# Interface replacements in a minibinder for a DUF5675 protein

Target, a DUF5675 domain-containing protein from Bacteroidales: MKITIRRKIKSRDRTIGELAIDGKVMADTLELRSIDWSKEKKVAGKTAIPCGCYVLSMRWSNKFKRKMPFLENVPHFTGIMIHPGNSLEDTRGCILVGLNYYGNLVRSKTYFETLYRSVEEAMKSGEDVSVEIK

Starting minibinder, 73 residues: GEKTPFEKKLERMKAAKEKHGMDDKTFEKFKKALELLFNEDKWLTFEEAKELIKKMRAMAKDDGYKEFAKEQQ

In silico complex, binder last:
Amino acid sequence: MKITIRRKIKSRDRTIGELAIDGKVMADTLELRSIDWSKEKKVAGKTAIPCGCYVLSMRWSNKFKRKMPFLENVPHFTGIMIHPGNSLEDTRGCILVGLNYYGNLVRSKTYFETLYRSVEEAMKSGEDVSVEIK
Amino acid sequence: GEKTPFEKKLERMKAAKEKHGMDDKTFEKFKKALELLFNEDKWLTFEEAKELIKKMRAMAKDDGYKEFAKEQQ
């Protein structure tokens, strides 16, 4: 399974994108500010993760009290998840999923659970899951 | 009397309808789109999630809907 996140709109404090599973767009995304890593430095709690291709694994999250989708080996970051949330206050670098509504998300929990189930089904069938951010 | 959260949201939608001189058919279309957008209680299959985002993106191209929805933030 390949998840792609295409960053569409980059503003002063946020990044709005779209998420596709195996080429089928199924959610909008919200992240912190995208930066040019060759010219700018990470600002803790304000900076989106670098573009790249990451392995996704289901790991226990003490914050959510369940297995959650983590992105492995993210430069400059630890503990990056895809998880529910509606606004920038809900992320310090993690990727939020839902429906875009004027720069924030609605129905984030609904969309996250649909994504979660898709990932679980793929892993139960023996597939690896990757996340490409571009 | 005391109004529920749904009744308060409906009042704001009706005020926007009146403000923009919107006909009943267009209003019901926009109201239904906003109700789908904010319905956290309905679980979505993968296909339903795809269809909903496609529908919301199509609605977001309507200038009347953009203004109506913005007022409901």

The site includes target strand residues Val25 to Asp28, Leu99 to Tyr101 and Val106, loop residues Tyr102 and Arg107, and a helix beginning at Ser108. The binder meets it with helices 2, 3 and 4, the loop between helices 2 and 3, and its C-terminus.

All structures and binding outcomes here are computed predictions, not measurements. Each round is compared with the parent sequence, the best design so far.

## Round 1: E40Y+A49M

With E40Y+A49M in the sequence, predicted affinity is far lower. Binder Glu40 originally hydrogen-bonds to target Thr110 and nearby backbone, while binder Ala49 rests against target Tyr111. The variant has no reliable pose; either larger side chain could be responsible.

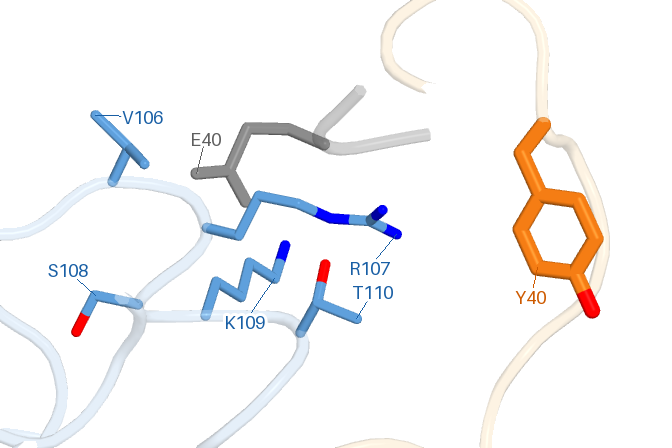
E40Y overlaid on the parent pose near target Arg107 to Thr110, with the old side chain gray, the new one orange and target residues blue. Dashes in these pictures mark polar contacts in a single prediction; the text follows the consensus of the predictions, so the two can differ.

## Round 2: E40D+F46T

The predicted effect of E40D+F46T on binding is strongly negative. Aspartate shortens the reach of binder residue 40, and threonine removes the ring lying against target Ile21, Lys24 and Met26. No dependable complex emerges, and the two effects cannot be separated.

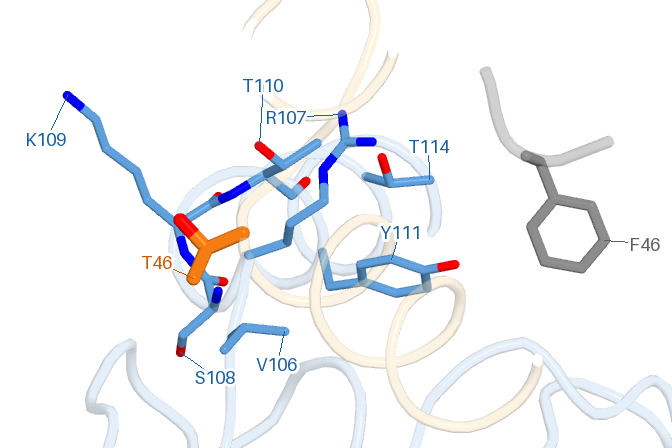
F46T overlaid on the parent pose, with target Arg107, Tyr111 and Thr114.

## Round 3: K55V+R57K

K55V+R57K brings a predicted loss in complex formation. In binder helix 3, Lys55 has no steady partner, whereas Arg57 forms salt bridges with target Glu18 and Asp28. Lysine may reproduce these poorly, though the variant's placement is uncertain.

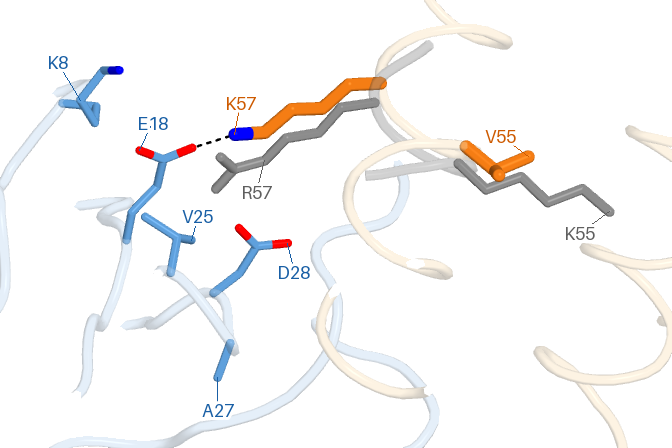
K55V+R57K with target Lys8, Glu18 and Asp28.

## Round 4: A49E

Once A49E is in place, affinity is expected to be much lower. The binder's alanine sits against target Tyr111 and hydrogen-bonds to it through the backbone. The variant finds no convincing pose, suggesting that this spot cannot accommodate a longer, charged side chain.

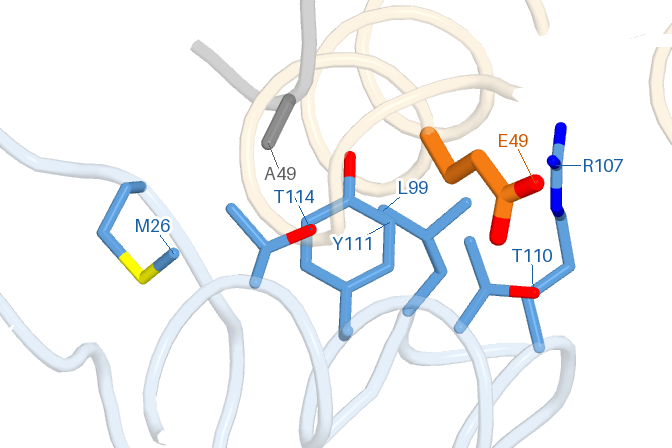
A49E overlaid on the parent pose near target Met26, Leu99 and Tyr111.

## Round 5: A69Y+Q73H

The modeled effect of A69Y+Q73H on binding is positive, and both replacements carry forward. Backbone hydrogen bonds give way to side-chain ones, from binder Tyr69 to target Tyr102 and binder His73 to target Tyr101. Polar rings plausibly suit these tyrosines by combining packing with hydrogen bonding.

The pose also shifts. Binder Leu37 leaves target Leu99 and gains a backbone bond to Arg107, binder Glu40 reaches target Lys109, and binder Leu44 stops packing against target Thr110 and Tyr111.

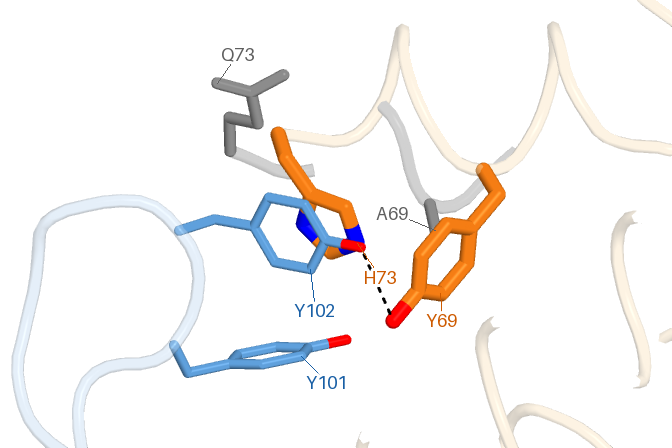
A69Y+Q73H beside target Tyr101 and Tyr102, with the old binder overlaid on the new pose.

## Round 6: E40D+R57G+Q72N

For E40D+R57G+Q72N, the computed consequence is a large loss in binding, with no trustworthy pose. Binder Arg57 now only grazes target Tyr102, and binder Gln72 has no lasting contact. Aspartate may fall short of target Lys109 and Thr110, or glycine may destabilize binder helix 3.

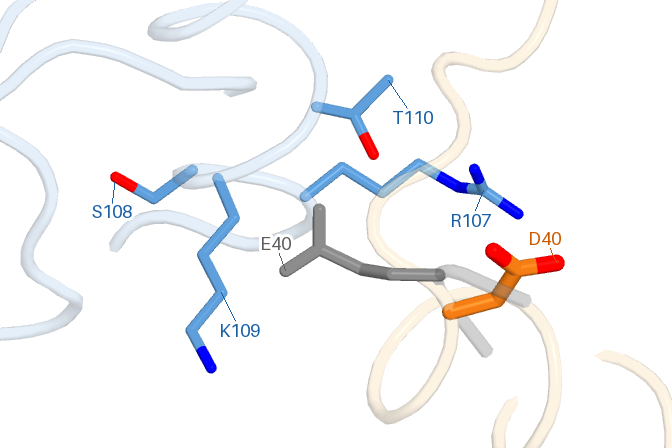
E40D overlaid on the parent pose near target Arg107 to Thr110.

## Round 7: F46D

With F46D, predicted affinity falls sharply. In the parent sequence, binder Phe46 lies against target Met26, Ala27, Asp28, Leu99 and Tyr111. The variant cannot be placed reliably; aspartate probably sacrifices hydrophobic packing and brings like charge toward target Asp28.

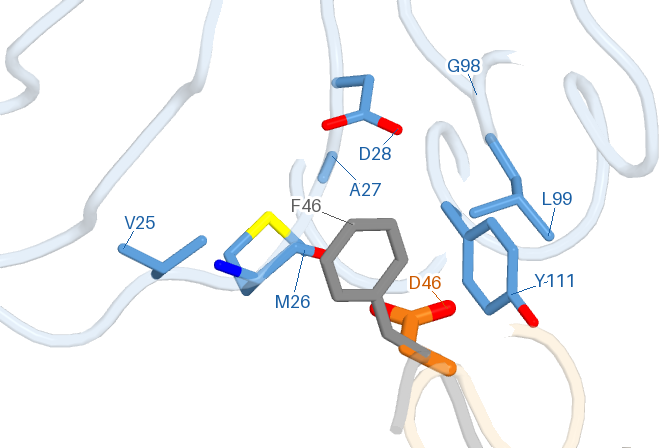
F46D overlaid on the parent pose among target Met26, Asp28, Leu99 and Tyr111.

## Round 8: N39Q+T45V+E47L

N39Q+T45V+E47L has a negative effect on predicted binding. Binder residue 39 keeps its backbone bond to target Arg107, but Val45 loses the one to target Tyr111, and Leu47 gives up a faint contact with target Val25. Binder Leu37 also releases target Val106 and Arg107. Gains elsewhere, including a salt bridge from binder Lys50 to target Asp28, apparently do not compensate.

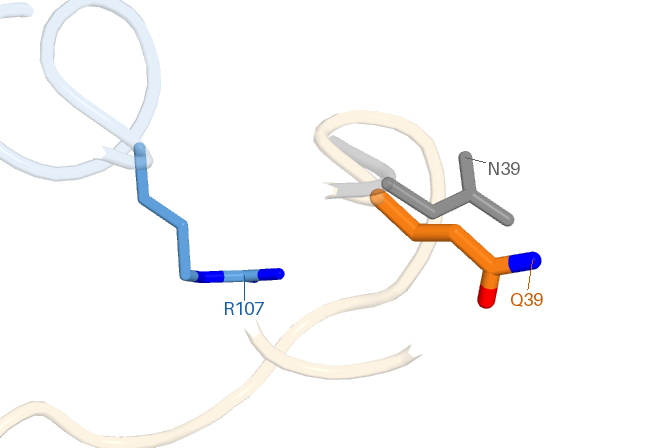
N39Q beside target Arg107.

## Round 9: F38Y

F38Y yields a predicted gain in complex formation and joins the parent sequence. Both rings, on binder helix 2, lie against target Tyr101 and Val106, so the contacts do not explain the gain. The hydroxyl might suit a partly exposed position.

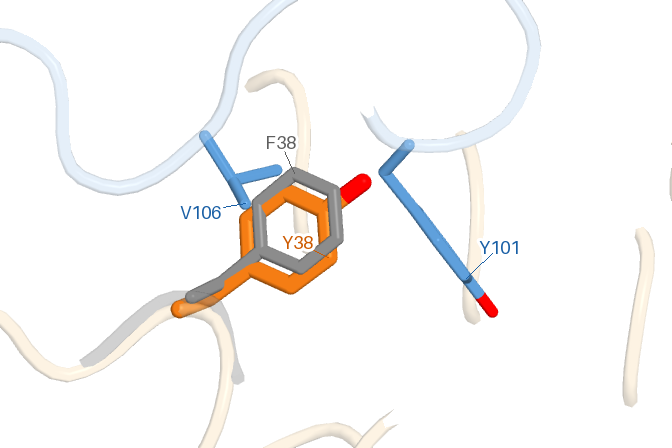
F38Y beside target Tyr101 and Val106.

## Round 10: H73Q

After H73Q, expected affinity is about unchanged, and the parent sequence stays. The binder's terminal histidine contacts target Tyr101 and Tyr102, while glutamine only brushes Tyr102. The histidine ring therefore seems dispensable.

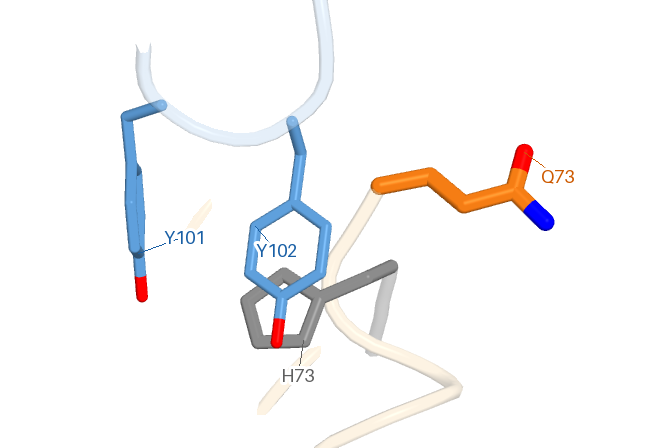
H73Q beside target Tyr101 and Tyr102.

## Round 11: R57K

The predicted effect of R57K is roughly neutral, and it is not kept. Binder Arg57 merely skims target Tyr102, and lysine makes no steady contact. With the starting salt bridges already gone, there is probably little to lose.

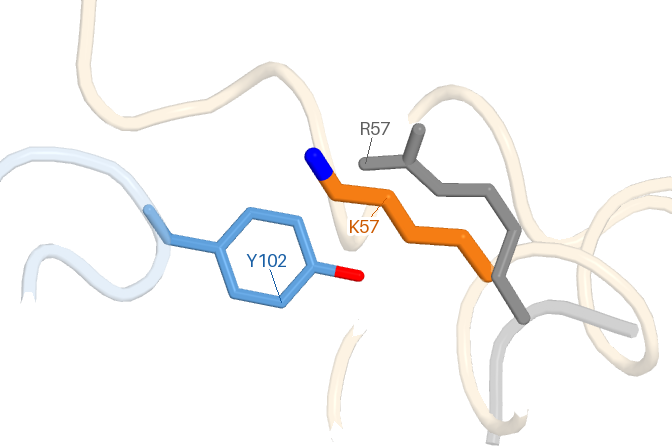
R57K with target Tyr102.

## Round 12: Y69Q

Y69Q causes a large loss in modeled binding. Tyr69, on binder helix 4, both packs against and hydrogen-bonds to target Tyr102. Glutamine can also form hydrogen bonds yet gives no settled pose, suggesting that the ring matters.

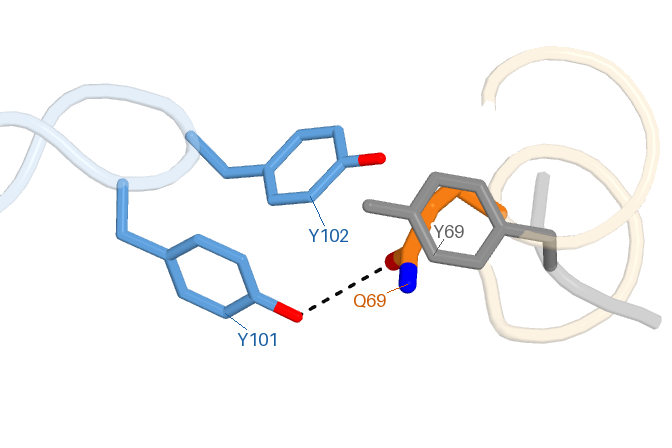
Y69Q with target Tyr101 and Tyr102.

## Round 13: E40Q+L44Y

Once E40Q+L44Y is introduced, predicted affinity is far lower, and the pose becomes uncertain. Glutamine removes the binder's charge near target Lys109, while tyrosine adds bulk where leucine meets target Arg107. Either could disturb the binder loop.

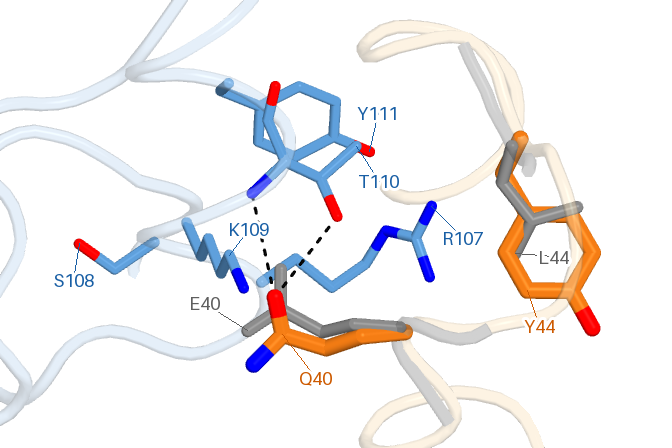
E40Q+L44Y with target Arg107 to Tyr111.

## Round 14: L44F

The computed effect of L44F on binding is strongly negative. Like leucine, binder Phe44 touches target Arg107 and makes a backbone bond to target Tyr111. These contacts leave the loss unexplained, though a rigid ring may strain the loop.

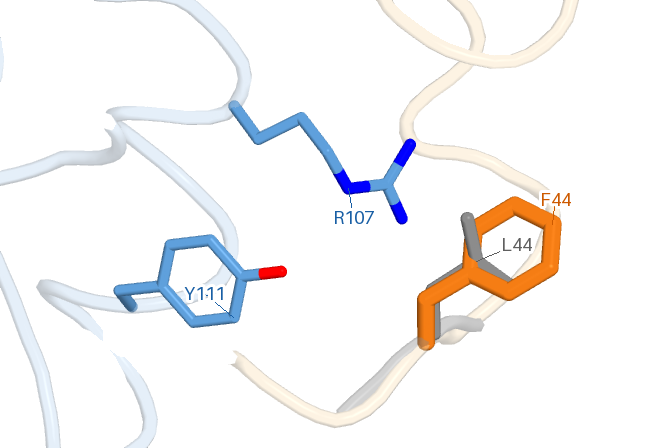
L44F beside target Arg107 and Tyr111.

## Round 15: F46P+H73Q

F46P+H73Q brings a large predicted loss in complex formation. Binder Pro46 stays on the target strand around Met26 but loses Leu99 and Tyr111, and binder Gln73 retains only target Tyr102. Binder Trp43 gains packing, while Glu40 loses its bonds to the target backbone. Since H73Q alone is about neutral, proline is the likely cause.

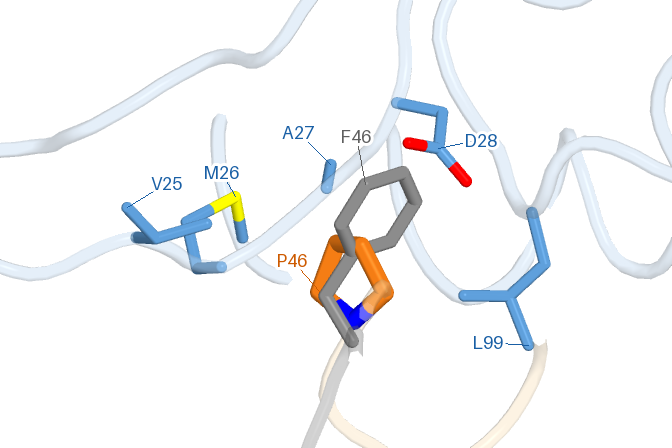
F46P near target Val25 to Asp28 and Leu99, with the old binder overlaid on the new pose.

## Round 16: T45S+Q72M+H73Q

With T45S+Q72M+H73Q, predicted affinity is higher, and all three enter the parent sequence. Binder Ser45 preserves the backbone bond to target Tyr111. Target Tyr101 gains a light touch from binder Met72 and hydrogen bonds from binder Gln73 and Tyr69, the latter switching from target Tyr102. H73Q alone is about neutral, so the gain presumably needs at least one of the other replacements.

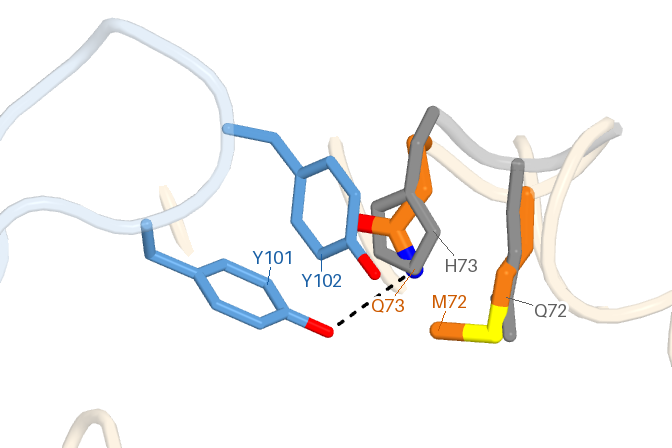
Q72M+H73Q beside target Tyr101 and Tyr102.

## Round 17: E40L+Q73M

The expected effect of E40L+Q73M on binding is strongly negative, with no reliable complex. Nonpolar side chains cannot supply the hydrogen bonds from binder Glu40 to target Lys109 and Thr110, or from binder Gln73 to target Tyr101. Either loss could contribute.

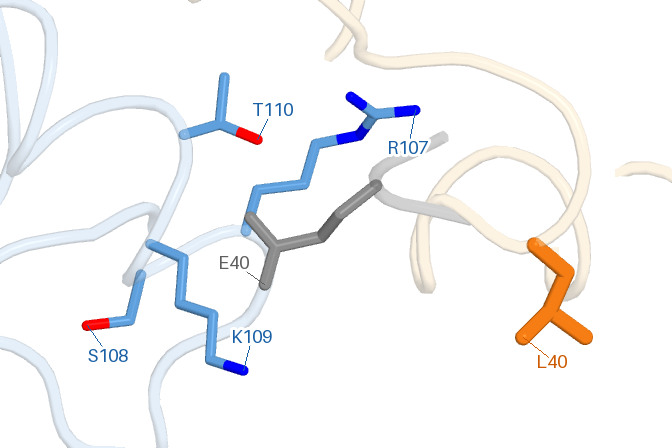
E40L overlaid on the parent pose near target Arg107 to Thr110.

## Round 18: N39S+E40Q

For N39S+E40Q, the prediction is a loss in binding. Binder Ser39 keeps the backbone bond to target Arg107. Binder Gln40 still bonds to target Lys109 and Thr110 but loses the Thr110 backbone and the packing against Arg107. Binder Leu37 also loses its bond to target Arg107, while binder Tyr38 regains target Tyr101. A negative charge may suit the start of this target helix better than a neutral amide.

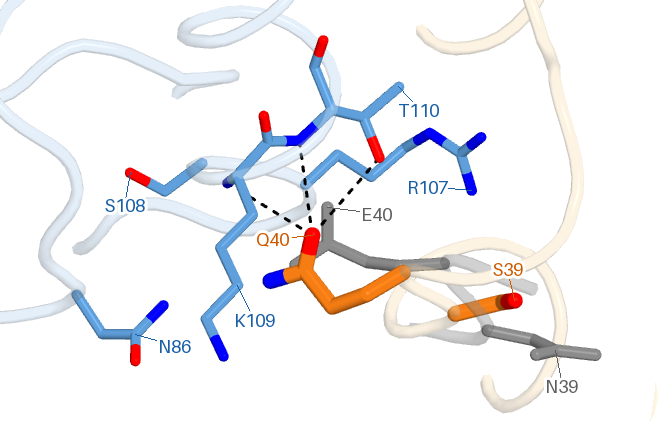
N39S+E40Q with target Asn86 and Arg107 to Thr110.

## The final design

The best design comes from round 16 and carries F38Y+T45S+A69Y+Q72M, with residue 73 back to glutamine. Its predicted binding is far better than that of the starting design.

Final sequence: GEKTPFEKKLERMKAAKEKHGMDDKTFEKFKKALELLYNEDKWLSFEEAKELIKKMRAMAKDDGYKEFYKEMQ

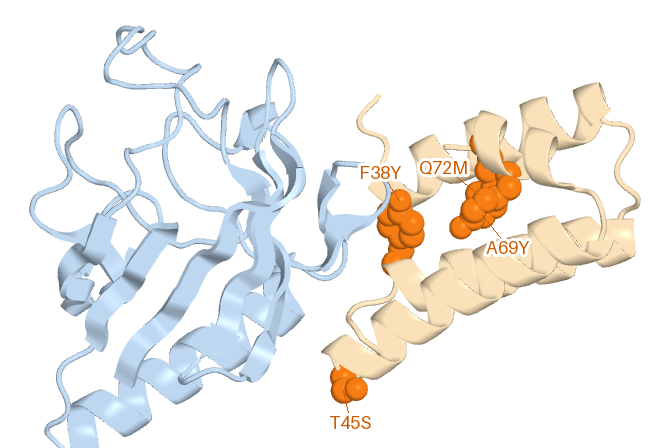
The final complex, with the target pale blue, the binder pale orange and side chains that differ from the start as orange spheres.

## What this target wants from a binder

The predictions favor a binder whose backbone at positions 36, 37, 39 and 42 hydrogen-bonds to target Arg107, with binder Glu40 reaching the start of the target helix. Every variant lacking that glutamate fares worse, although each also carries another replacement. Binder Leu44 and Ser45 offer backbone bonds to target Tyr111, and binder Phe46 covers the largely hydrophobic patch around target Met26, Leu99 and Tyr111.

Around target Tyr101, Tyr102 and Val106, the models favor tyrosines at binder positions 38 and 69, and accept glutamine or histidine at 73. Binder position 57 tolerates arginine or lysine in the shifted pose.

The predictions argue against shortening or neutralizing binder Glu40, placing a ring at 44, removing the ring at 46 or 69, and, at least in the starting pose, putting a long, charged side chain at 49.